# Reading an Interface Step by Step: A Minibinder on Aminoglycoside 6-Adenylyltransferase

Target, aminoglycoside 6-adenylyltransferase: MNKTELLLQRLDEIGQSLKDSKQALALLALGSCGTERERLDQYSDLDFFVIVKDGYKQTYIQDLTWLSKLEPIAFHYQNTVDGHKVLFEDDVFCEFAVFEAHELVNIPFAEGKIIWKEVGFDETICQPQRLPSKENRDREWLLGEISCNLYLGLGRYQRGEKLAAYDFIQNRSVKLWTELISLETTSKSNFIDVFNTNRRFEEGYPKEAKQLPHFLQGYERISESAQALLEYLDKHYSLNPFIKEKIRNLL

Starting minibinder, the first reference: MSDFGFDDDQLEVAFEWFREYFGDDYDADDDDELYEVFLDAMRGAARGTEKDSRIRIYYFMLKHYFN

A model of the two together, with the target as the first chain:
């Protein structure tokens, strides 16, 4: 059985275990095991809600037998008051939360897929009220932000704040650069993450991804990384000449 | 990036939804004050100290939707 088949089989097994436990009402899958199954691969995990009858929340949080009877648990900890992170011995990873039906009133859901529910459970709780979106950023805004982050980051670097400089230059500026590429280039992937343009970037933009080693040269080459990104932007765009010169003077 | 892992675009959308679905539950004078309430609520949900389960559900959903 391949890993994606195992993930989906485990999710169905959890649904059946909850059904057999008698006090659960529904199992709602999120993310790639929910409504975004085209993203599912061998590196995916399970993210889910368990909805239970009023009064039974702690039963499912305090005793994980409903999970461990399916496959031994290699590692788990209660990461929130509502649930756990769990790694099964067969390498299935999940995070879950348990909520009582009354806790779900008047909340937005982004998206979810019901894996199992008891008869009469209200499915409308799992329909999105509105999908998240973000305002479009244009080229000039993105170029401005990258330029400012290079300038401020190099100032930190010259002051001896190498970790802060790393963040401005190799993290923030590069993420903005991936956003700029996503705005200006058609992705080769059918899966677009509008909030995390760095996700699956190499698949979506294989030509542009060849620049990443030049922009991400590591902690010991912070100014060299800034220089590479500045040179790329200068080659492909019309940068403001004053900020460009200020950045160059800090290299 | 927030100290609970959302960037500015994610925070903007999350705040818009927070205002729409929870805004009437808070006694804030304007959107700037409500935004600070929102940040405190998300921070509390991320740290496990938020007492309102609806806010904890909302954070869990956002965390997995944005990632």
């Amino acid at each position: 059985m391949n890993k994606t088949e195992l993930l989906l089989q485990r999710l169905d097994e959890i649904g059946q275990s909850l059904k057999d436990s008698k006090q659960a009402l529904a199992l709602l899958a999120l993310g790639s095991c929910g409504t975004e199954r085209e993203r599912l691969d061998q590196y995916s995990d399970l993210d889910f809600f368990v909805i239970v009858k009023d009064g039974y929340k702690q039963t499912y949080i305090q005793d994980l037998t409903w999970l461990s009877k399916l496959e031994p648990i290699a590692f788990h900890y209660q990461n929130t008051v509502d649930g756990h992170k769990v790694l099964f011995e067969d390498d299935v990873f999940c995070e879950f939360a348990v909520f009582e039906a009354h806790e779900l009133v008047n909340i937005p859901f982004a998206e979810g897929k019901i894996i199992w529910k008891e008869v009469g459970f209200d499915e409308t709780i799992c329909q999105p009220q509105r999908l998240p979106s973000k305002e479009n950023r244009d080229r000039e805004w993105l170029l401005g932000e990258i330029s400012c982050n290079l300038y401020l980051g190099l100032g930190r670097y010259q002051r001896g704040e190498k970790l802060a400089a790393y963040d401005f230059i190799q993290n923030r500026s590069v993420k903005l650069w991936t956003e700029l590429i996503s705005l200006e280039t058609t992705s080769k992937s059918n899966f677009i993450d509008v909030f995390n343009t760095n996700r699956r970037f190499e698949e979506g933009y294989p030509k542009e991804a060849k620049q990443l080693p030049h922009f991400l040269q590591g902690y010991e080459r912070i100014s060299e990384s800034a220089q590479a990104l500045l040179e790329y932007l200068d080659k492909h765009y019309s940068l403001n000449p004053f900020i460009k010169e200020k950045i160059r003077n800090l290299l | 990036m927030s100290d609970f892992g959302f960037d500015d675009d994610q925070l903007e959308v999350a705040f818009e939804w927070f205002r729409e679905y929870f805004g009437d539950d808070y006694d804030a004078d304007d959107d700037d004050e409500l935004y600070e309430v929102f940040l405190d609520a998300m921070r509390g949900a991320a740290r496990g100290t938020e007492k309102d389960s609806r806010i904890r559900i909302y954070y869990f959903m956002l965390k997995h939707y944005f990632n």

The structures and the changes in binding described here are all computed by a model; none has been measured.

## Helix 1 beside P108 and P132

Step 1 is W17F. In the reference, the binder's W17 sits on helix 1 and packs against the target's P108, R130, L131 and P132. Replacing it with phenylalanine keeps an aromatic ring but a smaller one. The mutation is predicted to be helpful, and F17 enters the reference. F17 keeps all four contacts and adds the target's F109. Nearby, the binder's Y21 now reaches the target's N106 and I107, and its side chain hydrogen-bonds to the backbone of P108. A likely reason is that the smaller nonpolar ring suits this surface better.

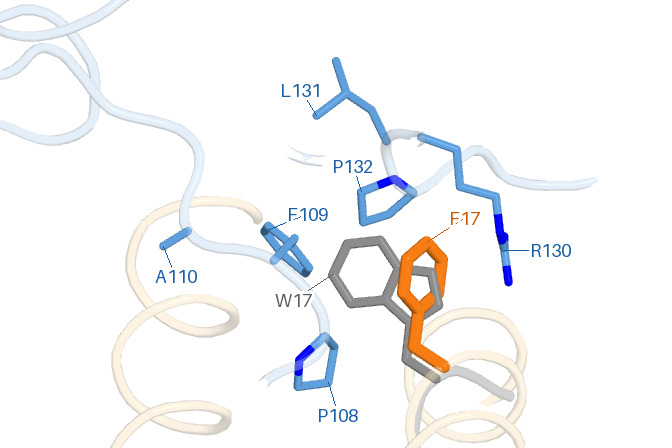
Close-up of W17F, with the old side chain in gray, the new one in orange and target residues including P108, R130 and P132 in blue. The close-ups each come from a single predicted structure, whose polar contacts are dashed; only those that persist from model to model count as bonds in the text.

## Charged contacts and the 106–108 loop

Step 2 combines D7A, R54W and I57V. The binder's D7 forms a salt bridge with the target's K175. On helix 3, R54 packs on the target's I107, while I57 touches F49, F99, E103 and I107. Together the three mutations are predicted to be strongly harmful, and the reference stands. The model no longer places the binder with confidence, so there are no new contacts to read. Losing the negative charge opposite K175 may contribute, but the trio cannot be separated.

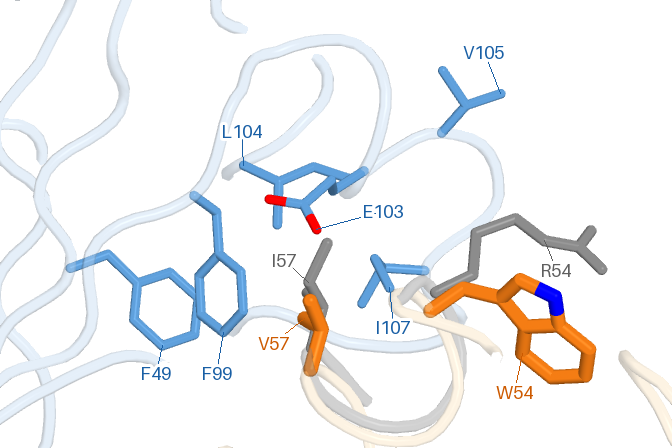
Close-up of I57V and R54W, with target residues F49, F99, E103 and I107 among those drawn.

Step 3 pairs D9H with Y21N, both on helix 1. D9 forms salt bridges with the target's K134 and R137, though it also lies near the like-charged E179. Y21 packs on N106, I107 and P108 and hydrogen-bonds in the same loop. The pair is predicted to be harmless, with no real change either way, and it is not carried forward. H9 now hydrogen-bonds to the backbone of the target's E135 and packs on E135 and R137, while N21 keeps only P108. Binder residue Y65 gains L131 and F195, but E16 loses its salt bridge with R130. New contacts may offset the lost ones.

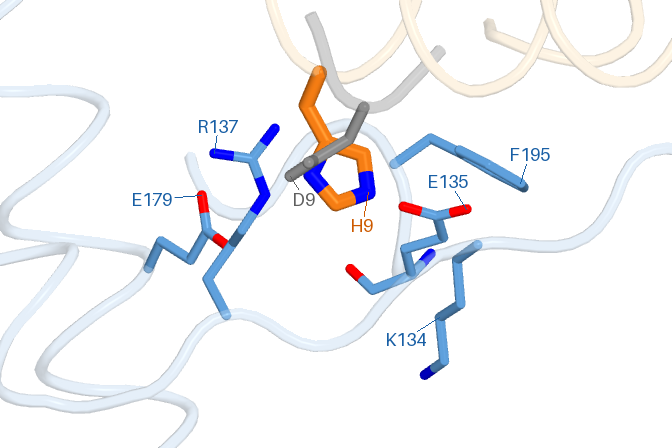
Close-up of D9H, with target residues K134, E135, R137 and E179 among those drawn.

Step 4 returns to position 21 with Y21H and adds K63L on helix 3. Y21 has the loop contacts just described; the binder's K63 forms a salt bridge with the target's E95. This pair is predicted to be harmful, so the reference stays. H21 packs on P108 alone, and L63 has no lasting contact with the target. Leucine carries no charge to pair with E95, which is a plausible part of the loss, although the change at position 21 may matter too.

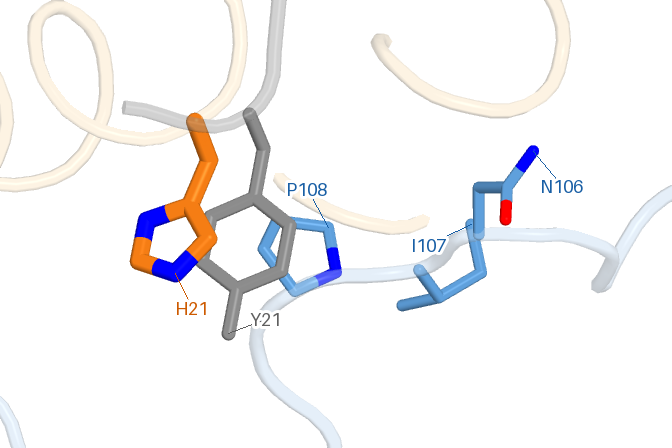
Close-up of Y21H, with target residues N106, I107 and P108 drawn.

Step 5 groups G48A, Y65F and N67W. The binder's G48, in a loop, only just meets the target's V81. Y65 packs on F109 and P132, and its side chain hydrogen-bonds to the backbone of P132. At the chain's end, N67 uses its own backbone to hydrogen-bond to R39 and R199. The prediction for the trio is strongly harmful, and none of it is kept. The binding pose becomes uncertain. Phenylalanine lacks the hydroxyl of tyrosine and cannot replace its hydrogen bond, but the trio leaves the cause open.

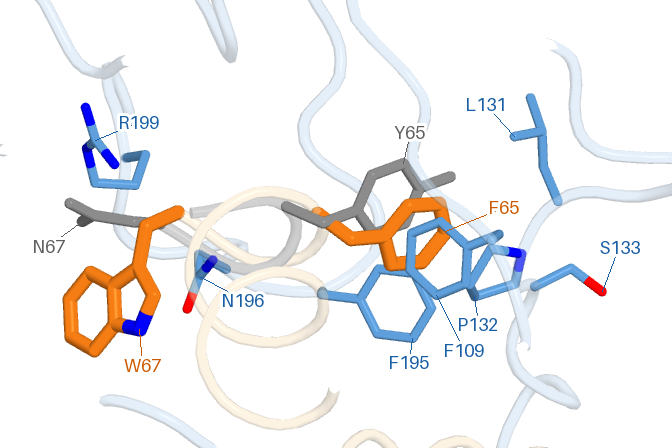
Close-up of Y65F and N67W laid onto the earlier design's pose, with target residues F109, P132, N196 and R199 among those drawn.

## The aromatic pocket and its charged rim

Step 6 brings E16D, F22W and F60L. On helix 1, the binder's E16 forms a salt bridge with the target's R130, and F22 packs on P108. On helix 3, F60 packs on L30, F49, F96 and A97. The combination is predicted to be helpful, and all three mutations join the reference. D16 keeps the salt bridge. W22 packs on I107 and P108, and its side chain hydrogen-bonds to the backbone of N106. L60 touches F49 and F99. Tryptophan's large ring, which can also hydrogen-bond, may help here, but this step does not say which mutation matters.

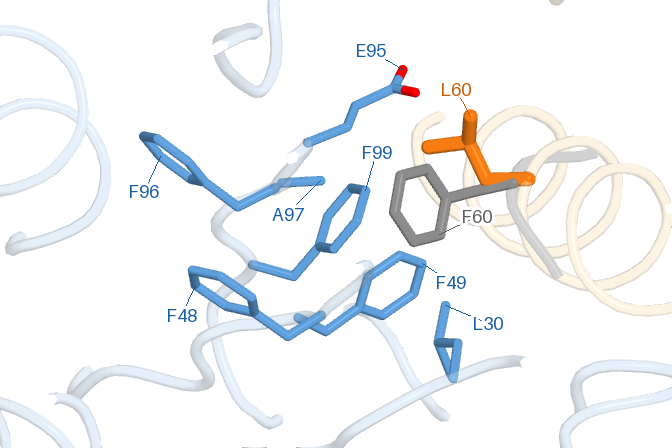
Close-up of F60L, with target residues L30, F49, F96, A97 and F99 among those drawn.

Step 7 tries D9K, I57N and K63N. D9 again pairs with the target's K134 and R137, K63 pairs with E95, and I57 packs on F99, E103, L104 and I107. As a group, these mutations are predicted to be strongly harmful; the reference is unchanged. No reliable pose remains to show new contacts. Lysine at position 9 would put a positive charge near two others, a likely penalty, though the other two mutations may share the blame.

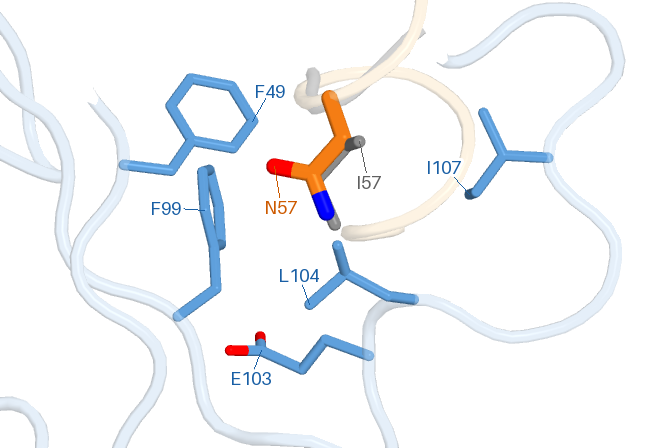
Close-up of I57N laid onto the earlier design's pose, with target residues F99, E103, L104 and I107 among those drawn.

Step 8 pairs E12Y with F17A on helix 1. The binder's E12 makes only slight contact with the target's R137, whereas F17 packs on P108, F109, R130, L131 and P132. The pair is predicted to be harmful and is set aside. Y12 hydrogen-bonds to E135 and packs on it. A17 still meets P108, F109 and R130 but loses L131 and P132, and the binder's M61 loses F109. Alanine's small side chain probably covers too little of this surface, although E12Y changes at the same time.

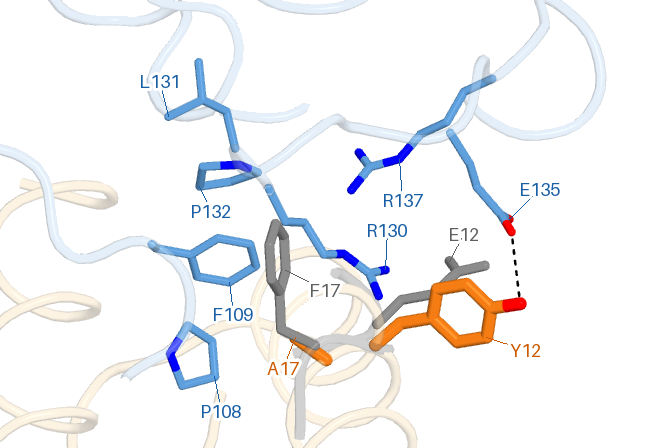
Close-up of F17A and E12Y, with target residues P108, R130, P132 and E135 among those drawn.

Step 9 joins D7E, Y21L and R56H. D7 pairs with the target's K175, and Y21 now packs on P108 alone. On helix 3, R56 forms a salt bridge with D82 and packs on V81, with the like-charged K57 close by. The outcome is predicted to be strongly harmful, so the reference holds. The modelled pose is lost. Histidine is a less dependable positive charge than arginine and may serve D82 poorly, but D7E and Y21L could be equally involved.

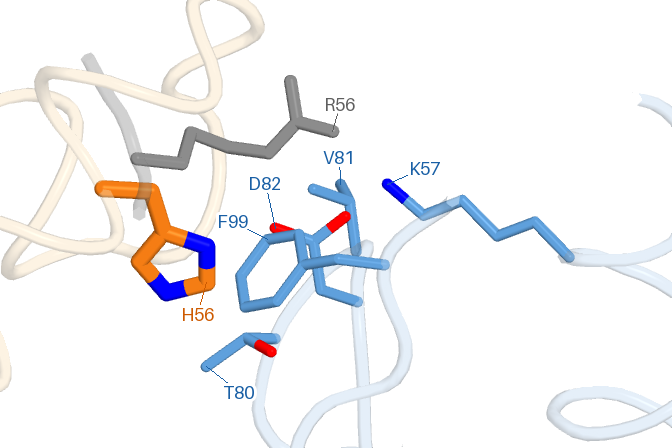
Close-up of R56H, with target residues K57, V81 and D82 among those drawn.

## The nonpolar core of helices 1 and 3

Step 10 makes F17Y and Y65I together. F17 has its five contacts from P108 to P132, and Y65 packs on F109 and P132. This pair is predicted to be strongly harmful and goes no further. Y17 packs only on R130 and P132. I65 packs on P132 and F195, and its backbone hydrogen-bonds to N196. Elsewhere, D16 loses its salt bridge with R130, and W22 loses its hydrogen bond to N106. The added hydroxyl at position 17 may sit poorly in a mostly nonpolar spot, but Y65I confounds the reading.

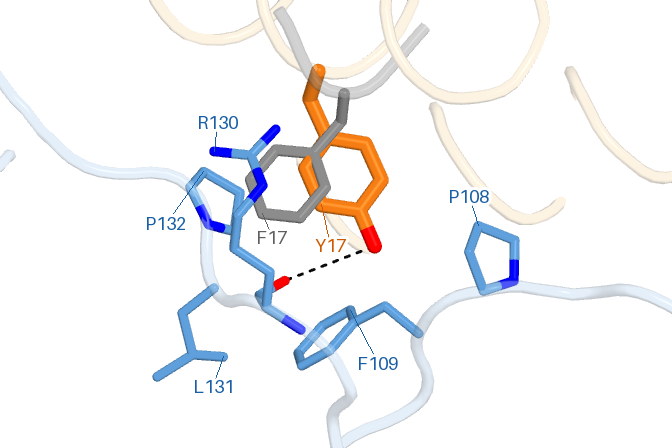
Close-up of F17Y, with target residues P108, F109, R130, L131 and P132 drawn.

Step 11 repeats F17Y, now with M61L. F17 is as before, and the binder's M61, on helix 3, packs on the target's L30, F49, F109 and A110. Again the prediction is strongly harmful, and the reference keeps both original residues. Yet Y17 holds all five contacts and its side chain adds hydrogen bonds to the backbone of R130 and L131, while L61 touches the same four residues as M61. The contacts do not explain this result.

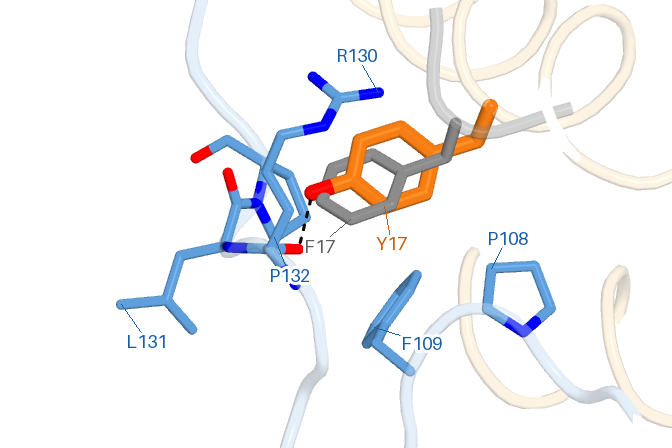
Close-up of F17Y as made alongside M61L, with target residues P108, F109, R130, L131 and P132 drawn.

Step 12 tests R54Y, M61I and Y65M, all on helix 3. R54 packs on the target's I107; M61 and Y65 have the contacts already given. The three together are predicted to be strongly harmful, and none is adopted. Y54 has only a light touch on N106 and I107. I61 keeps F49 and A110 but loses L30 and F109, and M65 exchanges F109 for F195. D16 also loses its salt bridge with R130, while R56 gains one with E103. Thinner nonpolar contact around position 61 may play a part.

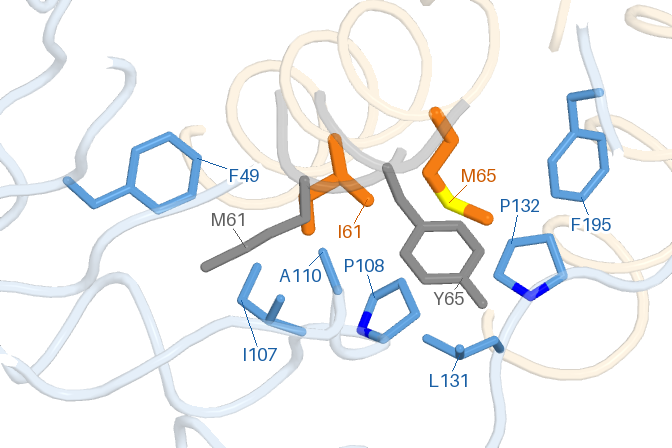
Close-up of M61I and Y65M, with target residues F49, A110, P132 and F195 among those drawn.

Step 13 couples I57A with M61F. I57 packs on the target's F99, E103, L104 and I107; M61 packs on L30, F49, F109 and A110. The pair is predicted to be helpful, and both mutations are carried forward. A57 retains only F99. F61 gives up F109 but reaches L28, L30, F49, I107 and A110, and Y65 gains E111. A broad aromatic ring among these mainly nonpolar residues may outweigh the contacts lost at position 57, though the pair was not split.

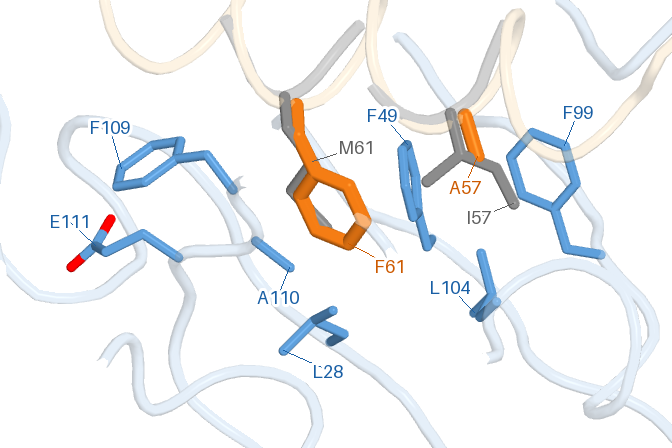
Close-up of M61F and I57A, with target residues L28, F49, F99 and A110 among those drawn.

## The surfaces around F195 and the 106–108 loop

Step 14 is V13R alone. The binder's V13, on helix 1, packs on the target's P132 and F195. This mutation is predicted to be strongly harmful, and valine stays. R13 is left with faint contact to P132, K134 and E135, and the neighboring Q10 loses F195. Because nothing else changes, the loss belongs to this mutation. A likely reason is that a charged side chain replaces a nonpolar one, close to the positive K134.

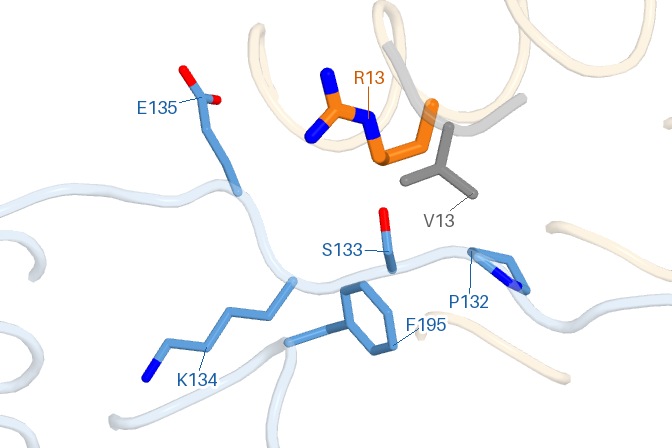
Close-up of V13R, with target residues P132, K134, E135 and F195 among those drawn.

Step 15 is Y58F, again alone. On helix 3, Y58 packs on the target's I107, P108 and F109. Removing its hydroxyl is predicted to be strongly harmful, so the reference keeps tyrosine. F58 holds only P108. W22 shifts as well, packing on N106 but losing its hydrogen bond there and its contacts with I107 and P108. The hydroxyl evidently matters in the model, yet Y58 has no listed hydrogen bond to the target, so the contacts do not say how.

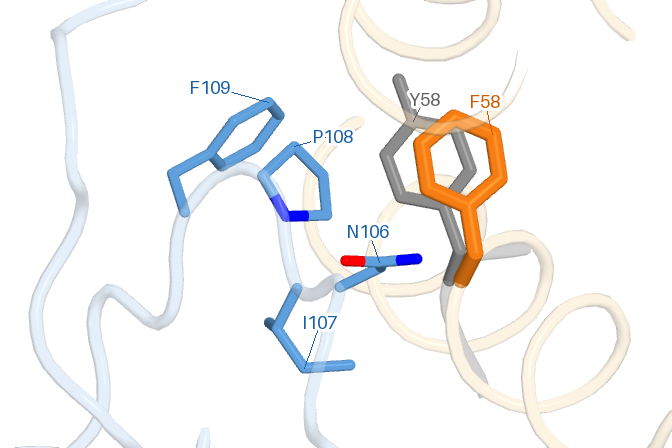
Close-up of Y58F, with target residues N106, I107, P108 and F109 drawn.

Step 16 is W22N. W22 packs on the target's I107 and P108, and its side chain hydrogen-bonds to the backbone of N106. The mutation is predicted to be strongly harmful, and tryptophan remains. The model finds no dependable pose. Asparagine is polar and much smaller, so it probably cannot replace the aromatic packing.

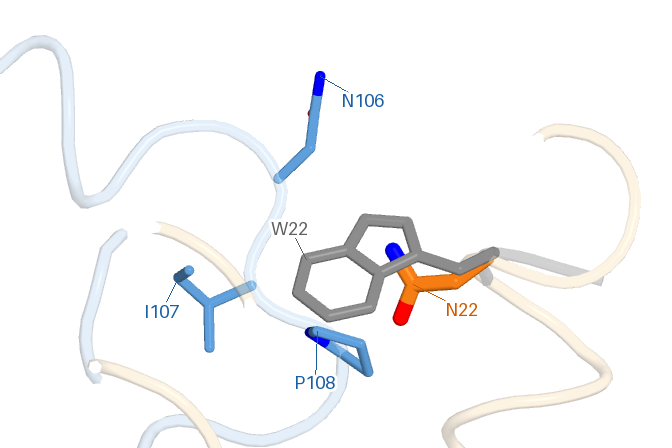
Close-up of W22N laid onto the earlier design's pose, with target residues N106, I107 and P108 drawn.

Step 17 is W22F, at the same position. It keeps an aromatic ring but gives up the ability to hydrogen-bond. This, too, is predicted to be strongly harmful, and the reference stands. F22 packs on P108 alone, without I107 or the hydrogen bond to N106, and Y65 loses E111. Phenylalanine's smaller, wholly nonpolar ring is the likely reason.

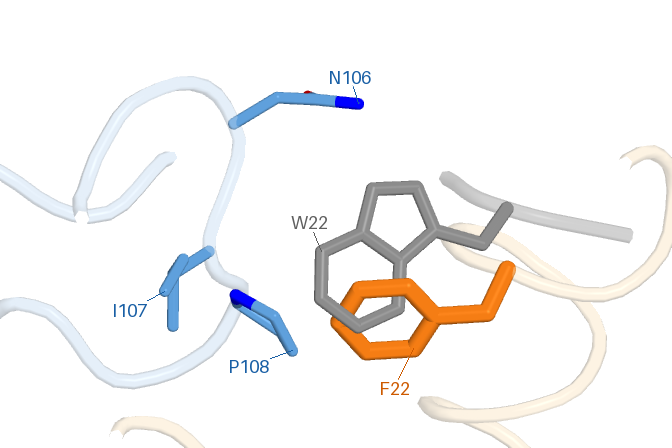
Close-up of W22F, with target residues N106, I107 and P108 drawn.

The best design overall is therefore the reference from step 13, which carries W17F, E16D, F22W, F60L, I57A and M61F. Its binding is predicted to be far better than the starting design's.

Final design: MSDFGFDDDQLEVAFDFFREYWGDDYDADDDDELYEVFLDAMRGAARGTEKDSRIRAYYLFLKHYFN

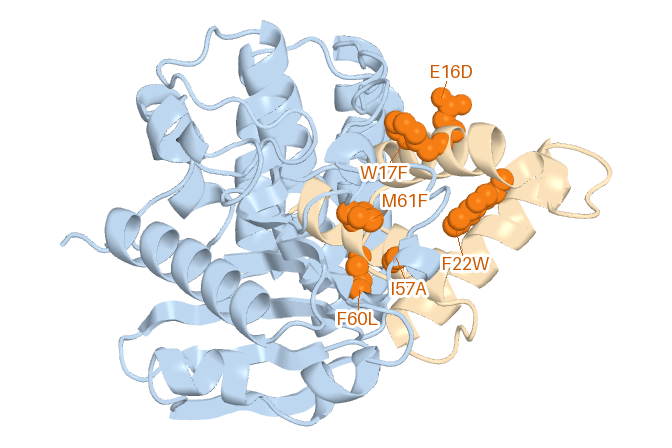
The whole final complex, with the target in pale blue, the binder in pale orange and the side chains that differ from the start as orange spheres.

## What this target wants from a binder

The predictions favor a nonpolar, aromatic-rich center. The clearest lessons come from mutations made alone. Position 22 wants tryptophan, which both packs on the 106–108 loop and hydrogen-bonds there; neither phenylalanine nor asparagine substitutes. Position 58 wants tyrosine, hydroxyl included. Position 13 wants a nonpolar side chain such as valine against P132 and F195, not arginine. At position 17, phenylalanine is favored over tryptophan; alanine and tyrosine also fare worse, but always with a partner mutation.

Other preferences are less certain. Phenylalanine at 61 and alanine at 57 arrive together, as do aspartate at 16 and leucine at 60 alongside W22. Tyrosine at 65 is a sensible residue to keep, since every group that replaces it does badly, though none tests it alone.

Around this center, charges should oppose the target's. Acids at 7, 9, 16 and 20 face K175, K134, R137 and R130; bases at 56 and 63 face D82 and E95. Groups that alter 7, 56 or 63 all do worse, but their effects are not isolated. Position 9 has some freedom, since histidine is tolerated together with Y21N, while lysine appears only in a strongly harmful group. Position 21 is similarly unsettled.

The predictions therefore advise against placing charge in the nonpolar patches, shrinking the key aromatic rings or reversing the charges at the rim. They also advise against judging a mutation by its contacts alone: F17Y keeps its contacts in step 11, and the design is still predicted to be much worse.